Mutating a minibinder against a Paramecium Tim10/DDP family protein

The target is a Tim10/DDP family zinc finger protein from Paramecium, possibly a single domain of it. Its binding site is almost entirely helical. It includes a nonpolar patch of leucines and phenylalanine, a stretch rich in tyrosine and glutamine, and a second nonpolar patch, with charged residues scattered among them.

Target sequence: MDDQQTEIRMMYKNLTTDLRNKYSPHYNLYQKQTLDEKINCFKQNTQQPDLYYKCFAAIDERMQSNSVQLQQSFNKIEIEDSGCQQKCKDSYQQDNLKQNMCLKKCMEDLRDKAFKLQDTFYQAILKSNPEFKKIK

The starting design is an 87-residue minibinder that meets the target mainly through helices 1, 2 and 4.

Starting sequence: DDDDDDDDLKVPWLIYQFIFTYLNPKIVNLVAYFKIHGKKVDWDEIEEDAKELLKEFFKEKGLNEKYFDEGWELVKEYIEDLKELLE

Computed backbone of the complex, before any changes:
């Protein structure tokens, strides 16, 4: 019981660590490039607020659109994972071994969906921003 | 019974989502503000704003506040990683 909860918590932690190790360097560089774009909006149009605010707005719209898409995608896989886990608990209330095996499968499905989501989002960022070089 | 804590097993995963979706745009905008105004980036102010944003996230998601400090430590670790890159 406590061992199952500890194991499941570790699986969530390991998923998070693995995603961060694989995708955070790419995404952090994208954030750096976005920052530099905003600074350049100001530098190129220092005496023309209408121009640099319009430039900022375009970048901010892009950041907001990406954030909303990610939030919606994370919410979808979160609902699916929660449903999967509830099924396991309902199906195997009296068999901790089978319940644990069921929960591990839910976690493997979550892991696969999470990695696909992150890769898809990263590729979409590159496609929508052709001036960004591939990060490797 | 321990069933009441099941959603809290996901706190590390939910913090990852928070960082990647809510926190990153906020930090970029704050750093840009400081740099455009010729100011040194105030990471203490950024951390305070990030902490308030995490409080809002906990409320929105209905997360148990007893795990807030754990979540905040994960966020601070991430902010330290970003600091060298964006300063």
């Amino acid at each position: 019981m406590d061992d199952q909860q500890t194991e499941i918590r570790m699986m969530y932690k390991n998923l998070t660590t693995d995603l961060r190790n694989k995708y955070s360097p790419h995404y952090n560089l994208y954030q750096k490039q976005t920052l530099d774009e905003k600074i350049n909006c100001f530098k190129q149009n220092t005496q023309q607020p209408d121009l640099y605010y319009k430039c900022f707005a375009a970048i901010d719209e892009r950041m907001q659109s990406n954030s909303v898409q990610l939030q919606q995608s994370f919410n979808k896989i979160e609902i699916e994972d929660s449903g999967c886990q509830q099924k396991c608990k309902d199906s195997y209330q009296q068999d901790n071994l089978k319940q644990n095996m069921c929960l591990k499968k839910c976690m493997e499905d979550l892991r696969d969906k999470a990695f696909k989501l992150q890769d898809t989002f990263y590729q979409a960022i590159l496609k929508s921003n052709p001036e960004f070089k591939k990060i490797k | 019974d321990d069933d009441d804590d099941d959603d809290d097993l996901k706190v590390p995963w939910l913090i990852y989502q928070f960082i990647f979706t809510y926190l990153n745009p906020k930090i970029v905008n704050l750093v840009a503000y400081f740099k455009i105004h010729g100011k040194k980036v105030d990471w203490d102010e950024i951390e305070e704003d990030a902490k308030e944003l995490l409080k809002e996230f906990f409320k929105e998601k209905g997360l148990n506040e007893k795990y807030f400090d754990e979540g905040w430590e994960l966020v601070k670790e991430y902010i330290e990683d970003l600091k060298e890159l964006l300063e």

Nothing here is measured: all structures and effects on binding are computed predictions. Each mutant carries one mutation and is compared with the template, meaning the best design so far.

1. Q: Is there any binding penalty from F20->R? A: None is predicted, and no bonus either. Binder F20, in helix 1, rests against target Y27, and arginine does the same. Its long chain and flat charged end can plausibly stand in for a ring against tyrosine. The starting design remains the template.

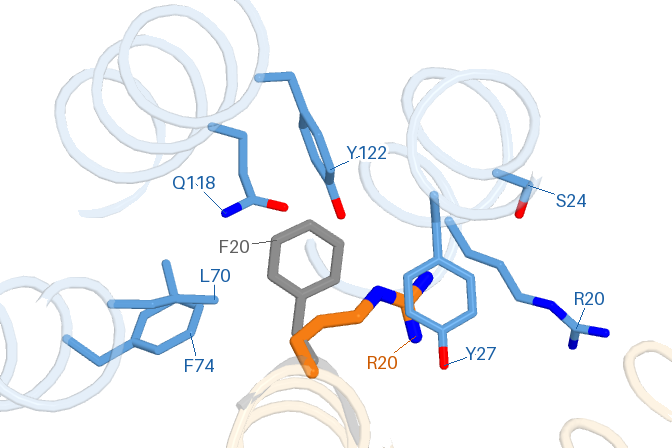
F20->R is shown with the old side chain in gray, the new one in orange, and target residues including Y27, Q118 and Y122 in blue. Throughout, dashed lines are the polar contacts of just the one model drawn; a bond that most other predictions lack is treated as absent in the text.

2. Q: Say we engineer L86->E into the binder. Gain, loss, or no real change? A: A large predicted loss. Binder L86, in helix 4, lies against target K32 and L35. Glutamate finds no lasting partner, and neighboring binder L85 loses target N28 and K32. Despite the lysine, this surface seems to call for nonpolar contact to hold the helix end down. L86 stays.

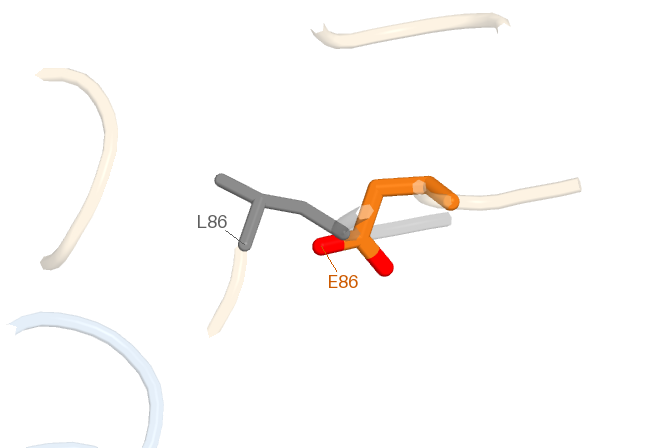
L86->E is shown with the old binder overlaid on the new pose and no target residue near enough to draw.

3. Q: Is it true that D6->H would leave binding unaffected? A: Yes, predicted binding is essentially unaffected. Binder D6, early in helix 1, forms a salt bridge with target K89, whereas histidine only grazes target Q85 and K89. That charge pair appears to contribute little, as is common where water competes for the charges. The template is unchanged.

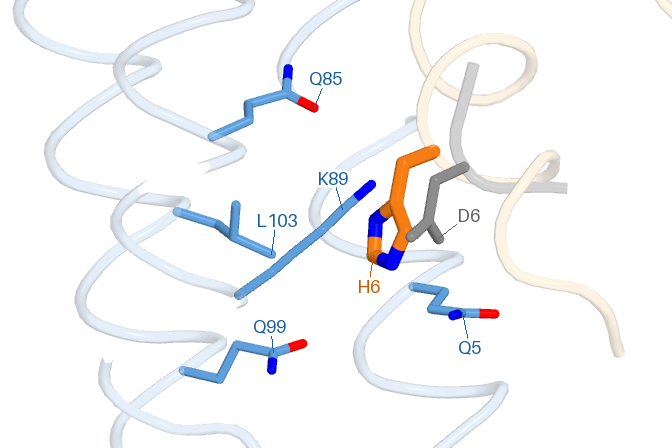
D6->H is shown with target Q5, Q85 and K89.

4. Q: Is D81->E something I'd regret ordering? A: Not really; modelled binding is about the same. Binder D81, in helix 4, pairs with target R20. The longer glutamate preserves that salt bridge and adds a hydrogen bond to target N28, perhaps too modest a gain to outweigh its extra flexibility. The template keeps D81.

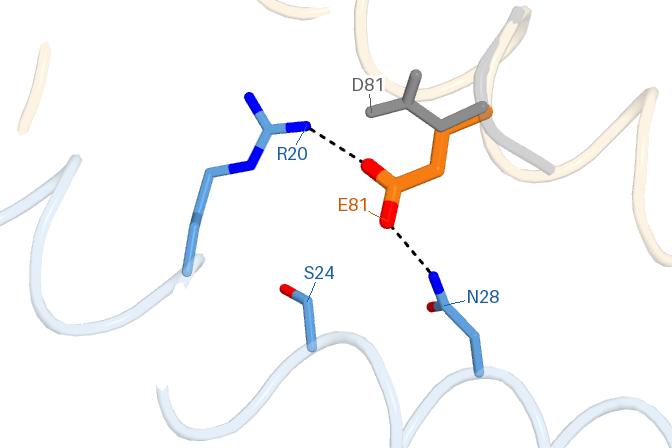
D81->E is shown with target R20, S24 and N28.

5. Q: What happens to binding if we go with F20->Q? A: It is predicted to improve. Glutamine retains the phenylalanine's contact with target Y27, reaches target L70, and hydrogen-bonds to target Q118 and Y122. Binder Y78 also settles against target Y27. The likely advantage is an amide that satisfies polar partners which neither phenylalanine nor arginine engages. This mutant becomes the template.

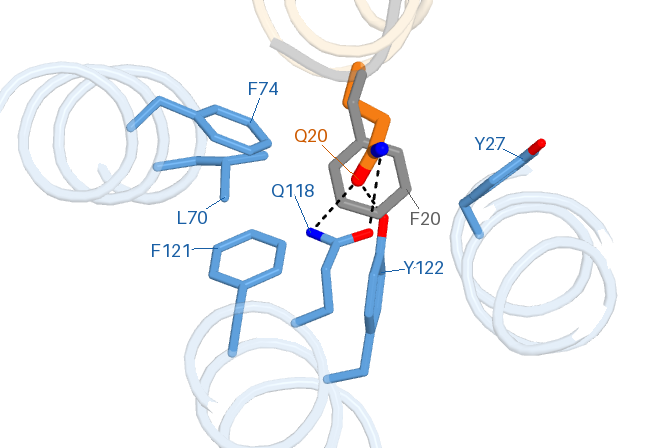
F20->Q is shown with target Y27, L70, Q118 and Y122.

6. Q: Does N29->A carry any binding penalty? A: None in the prediction, nor any bonus. Binder N29, in helix 2, hydrogen-bonds to target K38, which alanine hardly reaches. Binder Q20 also trades its contacts with target Y27 and Q118 for one with target F74. The asparagine's hydrogen bond looks dispensable, but with nothing gained the template keeps N29.

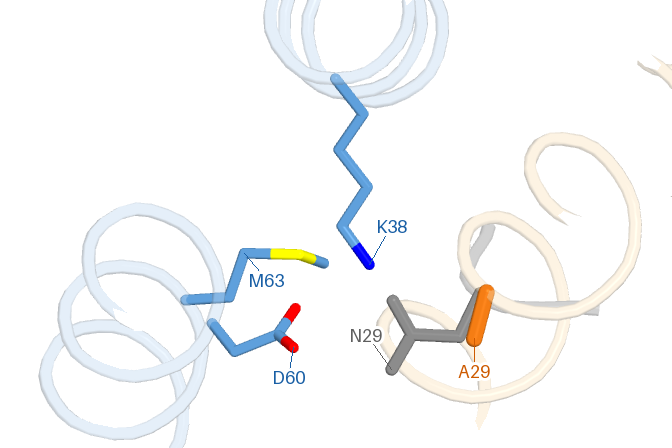
N29->A is shown with target K38, D60 and M63.

7. Q: Say we put N29->D into the binder. Gain, loss, or no real change? A: A predicted loss. The hydrogen bond to target K38 becomes a salt bridge, but the new negative charge sits close to target D60, and the binder shifts its position. Since alanine is tolerated here, repulsion is a likelier cause than the missing amide. The mutation is dropped.

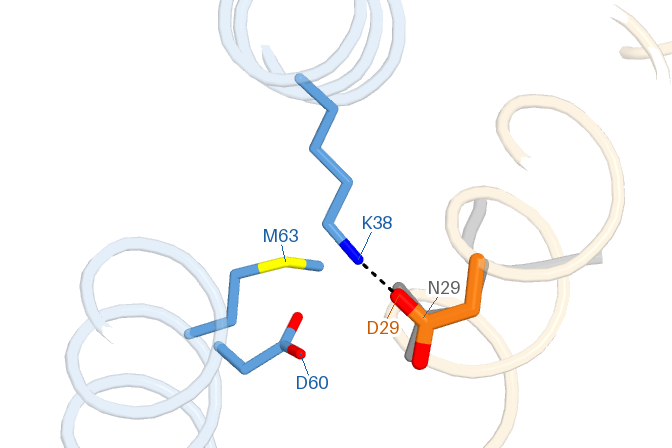
N29->D is shown with target K38, D60 and M63.

8. Q: Is it true that W13->K would leave binding unaffected? A: No, computed binding drops sharply. Binder W13, in helix 1, nestles among target Y12, L15, L19, F74, I77, L110 and A114 and hydrogen-bonds to target E78. Of these, lysine touches only E78. A slender charged chain presumably cannot fill this largely nonpolar pocket and is costly to bury. W13 stays.

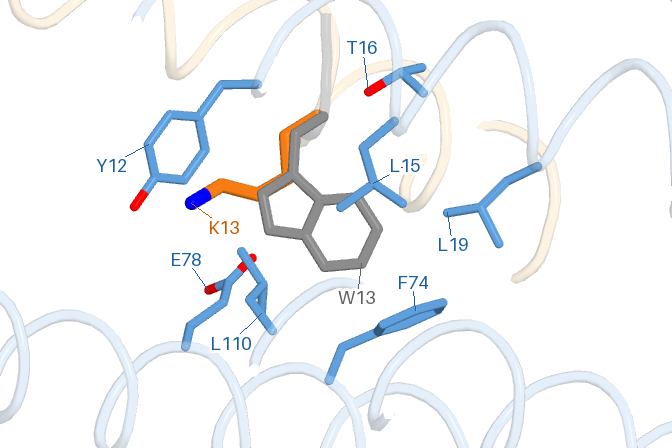
W13->K is shown with target Y12, L15, L19, F74 and E78.

9. Q: Would I regret ordering L85->Y? A: Not really; expected binding is about level. Binder L85, in helix 4, touches target N28, and tyrosine extends that contact to target L29 and K32. There appears to be room for a ring, but the added contacts bring no clear benefit and do not reveal why. The template keeps L85.

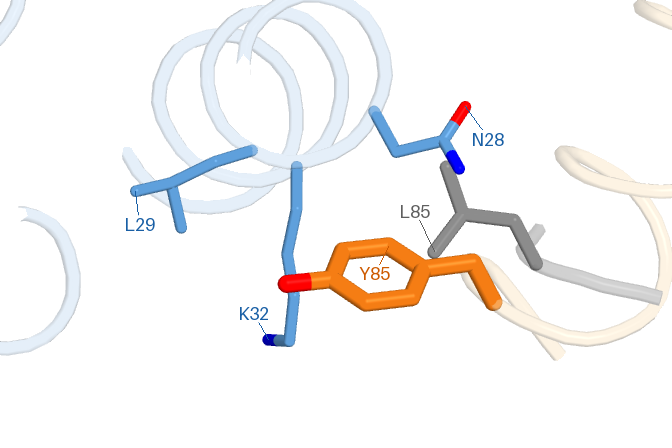
L85->Y is shown with target N28, L29 and K32.

10. Q: What happens to binding with E70->D? A: Very little, according to the prediction. Binder E70, in helix 4, forms a salt bridge with target R9 that the shorter aspartate cannot maintain. The bridge between binder K10 and target E78 disappears too, suggesting that neither pairing bears much load. The template is unchanged.

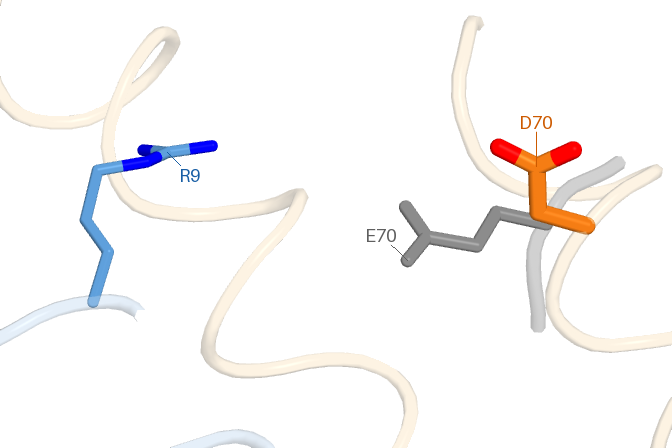
E70->D is shown with target R9.

11. Q: Any binding penalty from D8->K? A: Neither a penalty nor a bonus is computed. In the template, binder D8 in helix 1 only brushes target R9, and lysine makes no persistent contact. Reversing the charge is probably harmless because the side chain can remain in water, clear of the arginine. D8 stays.

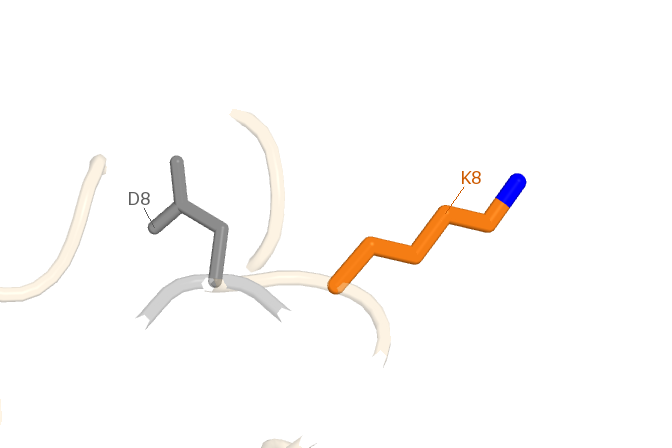
D8->K is shown with no target residue near enough to draw.

12. Q: Say we build W13->F into the binder. Gain, loss, or no real change? A: No real change is predicted. Phenylalanine gives up target Y12 and I77 and the hydrogen bond to target E78, but still sits against target L15, L19, F74, L110 and A114. Set beside the lysine result, this suggests that a nonpolar ring in the pocket matters more than tryptophan's hydrogen bond. The template keeps W13.

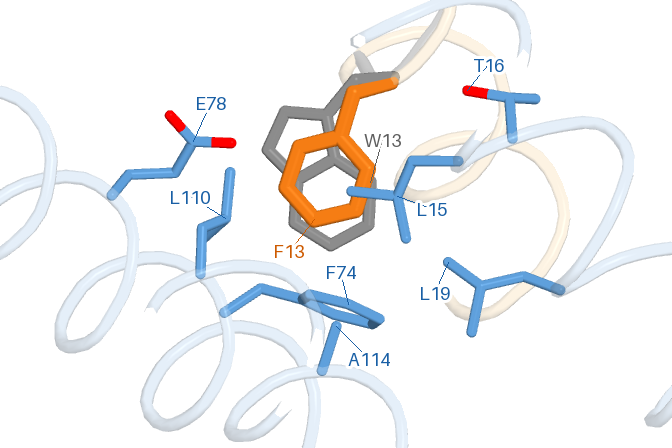
W13->F is shown with target L15, L19, F74, L110 and A114.

13. Q: Is it true that I36->A would leave binding as it is? A: No, predicted binding falls a long way. Binder I36, in helix 2, spans target F42 and F56, while alanine reaches only F42. Binder Y16 and Q20 also lose contacts over in helix 1. Isoleucine's bulk probably anchors helix 2 on this aromatic patch, and it stays in the template.

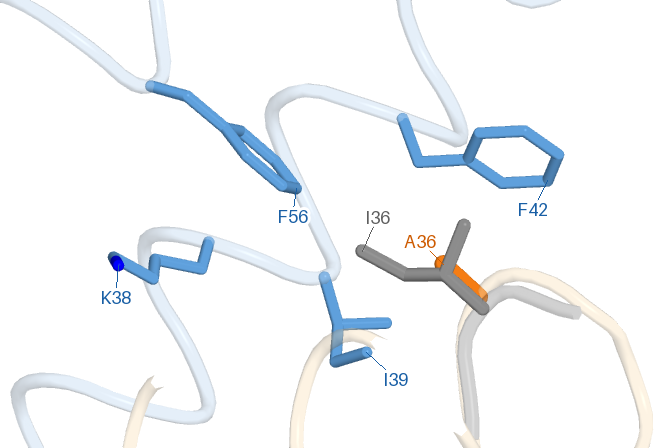
I36->A is shown with target I39, F42 and F56.

14. Q: Is Y16->E an order I'd regret? A: Probably; modelled binding gets much worse. Binder Y16, in helix 1, lies across target T16, L19, R20, F74 and Q118, hydrogen-bonding to the last. Glutamate keeps only the contact with target T16 and forms a salt bridge with target R20. A charge pair seems a poor substitute for the ring's broad coverage. Y16 stays.

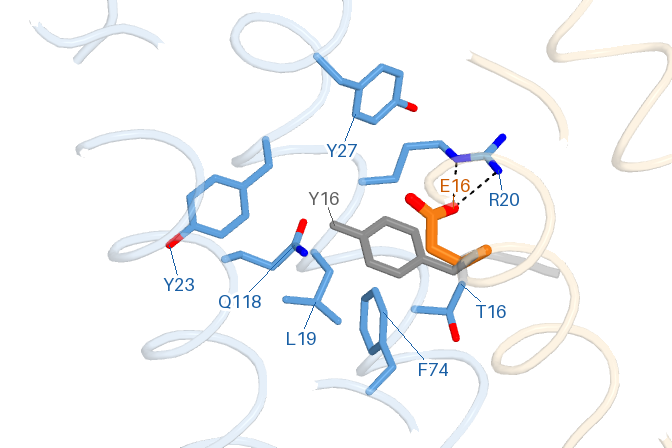
Y16->E is shown with target T16, L19, R20, F74 and Q118.

15. Q: What happens to binding if we choose L9->F? A: It is expected to stay roughly the same. Binder L9, in helix 1, touches target I8 and R9, while phenylalanine touches target R9 and Y12. Binder K10 loses its salt bridge to target E78. One nonpolar contact apparently replaces another of similar worth, and the template keeps L9.

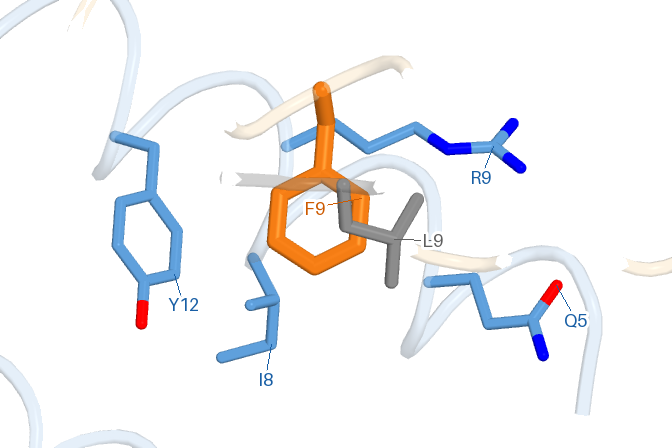
L9->F is shown with target I8, R9 and Y12.

16. Q: Is there a binding penalty from A32->W? A: Yes, a heavy one is predicted. Binder A32, in helix 2, sits against target K38. Tryptophan adds target I39, Y52 and F56, but binder I36 loses its hold on F56, and binder N24 loses a backbone hydrogen bond with target Q31. The large ring may wedge helix 2 out of its close fit. A32 stays.

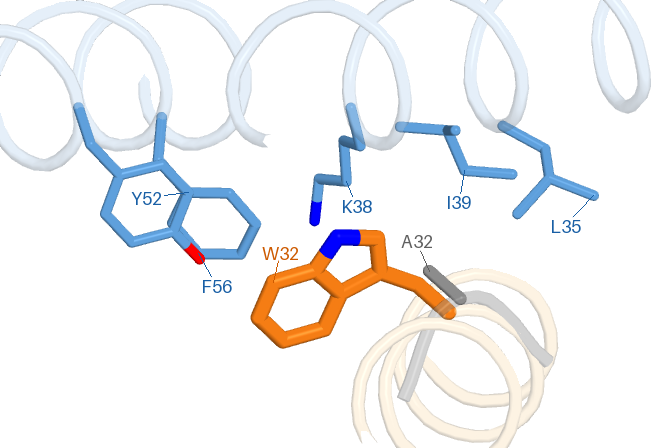
A32->W is shown with target K38, I39, Y52 and F56.

17. Q: Say we engineer V28->A into the binder. Gain, loss, or no real change? A: A predicted gain. Binder V28, in helix 2, touches target Q31, T34 and M63. Alanine exchanges target M63 for L35 and gains a backbone hydrogen bond with target Q31, although binder N24 loses one there and binder Q20 loses its hydrogen bond to target Q118. Being smaller and better suited to a helix than valine, alanine may let helix 2 sit more snugly. This mutant becomes the template.

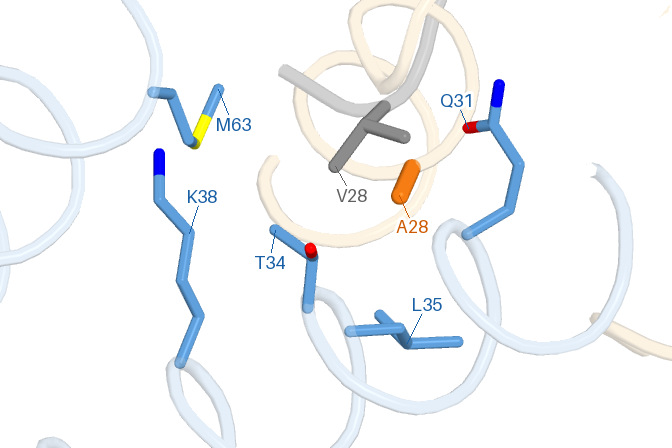
V28->A is shown with target Q31, T34, L35 and M63.

18. Q: Is it true that L23->K would leave binding unaffected? A: No, a steep drop is predicted. Binder L23, at the end of helix 1, makes backbone hydrogen bonds with target Y27 and Q31, and lysine holds neither. In the adjoining loop, binder N24 loses its hydrogen bond to target Y122, and binder P25 leaves target Y30 and Q31. Lysine has the same backbone atoms, so the effect is probably indirect, through a disturbed turn. L23 stays.

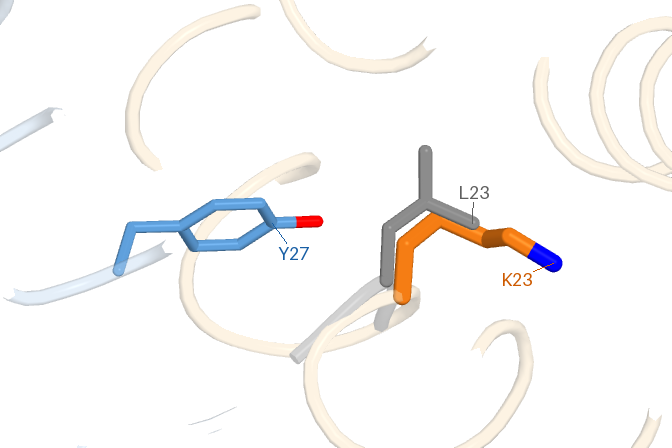
L23->K is shown with target Y27.

The best design overall combines F20->Q and V28->A. It is predicted to bind better than the starting design, and its interface is modelled with confidence.

Final sequence: DDDDDDDDLKVPWLIYQFIQTYLNPKIANLVAYFKIHGKKVDWDEIEEDAKELLKEFFKEKGLNEKYFDEGWELVKEYIEDLKELLE

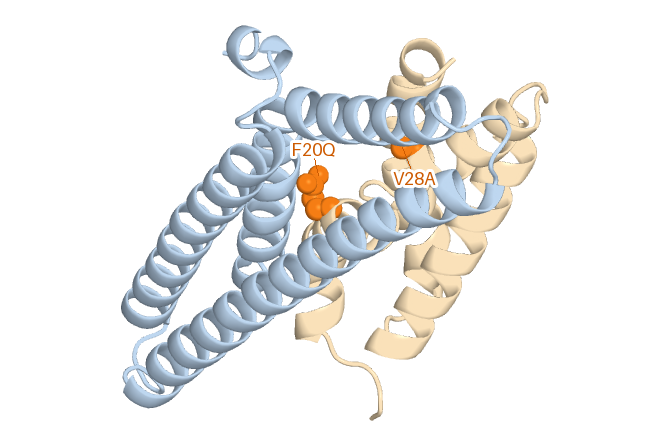
The final complex is shown with the target in pale blue, the binder in pale orange, and the side chains from F20->Q and V28->A as orange spheres.

The predictions favor a binder with nonpolar anchors on each contacting helix. In helix 1, they favor tryptophan or phenylalanine at position 13, in the pocket around target L15, L19 and F74, and tyrosine at 16, beside target L19 and Q118. In helix 2, they favor isoleucine's bulk at 36, against target F42 and F56. In helix 4, they favor leucine at 86, against target K32 and L35.

Between these anchors, the predictions favor a close fit: glutamine at binder position 20, within hydrogen-bonding reach of target Y122, leucine at 23 ahead of the loop, alanine at 28 and 32, and a neutral residue at 29. Binder positions 6, 8, 9, 70, 81 and 85 tolerate the substitutions tried, without clear gain. The changes to avoid, on these predictions, are lysine at 13 or 23, glutamate at 16 or 86, a negative charge at 29 near target D60, a large ring at 32, and trimming 36 to alanine.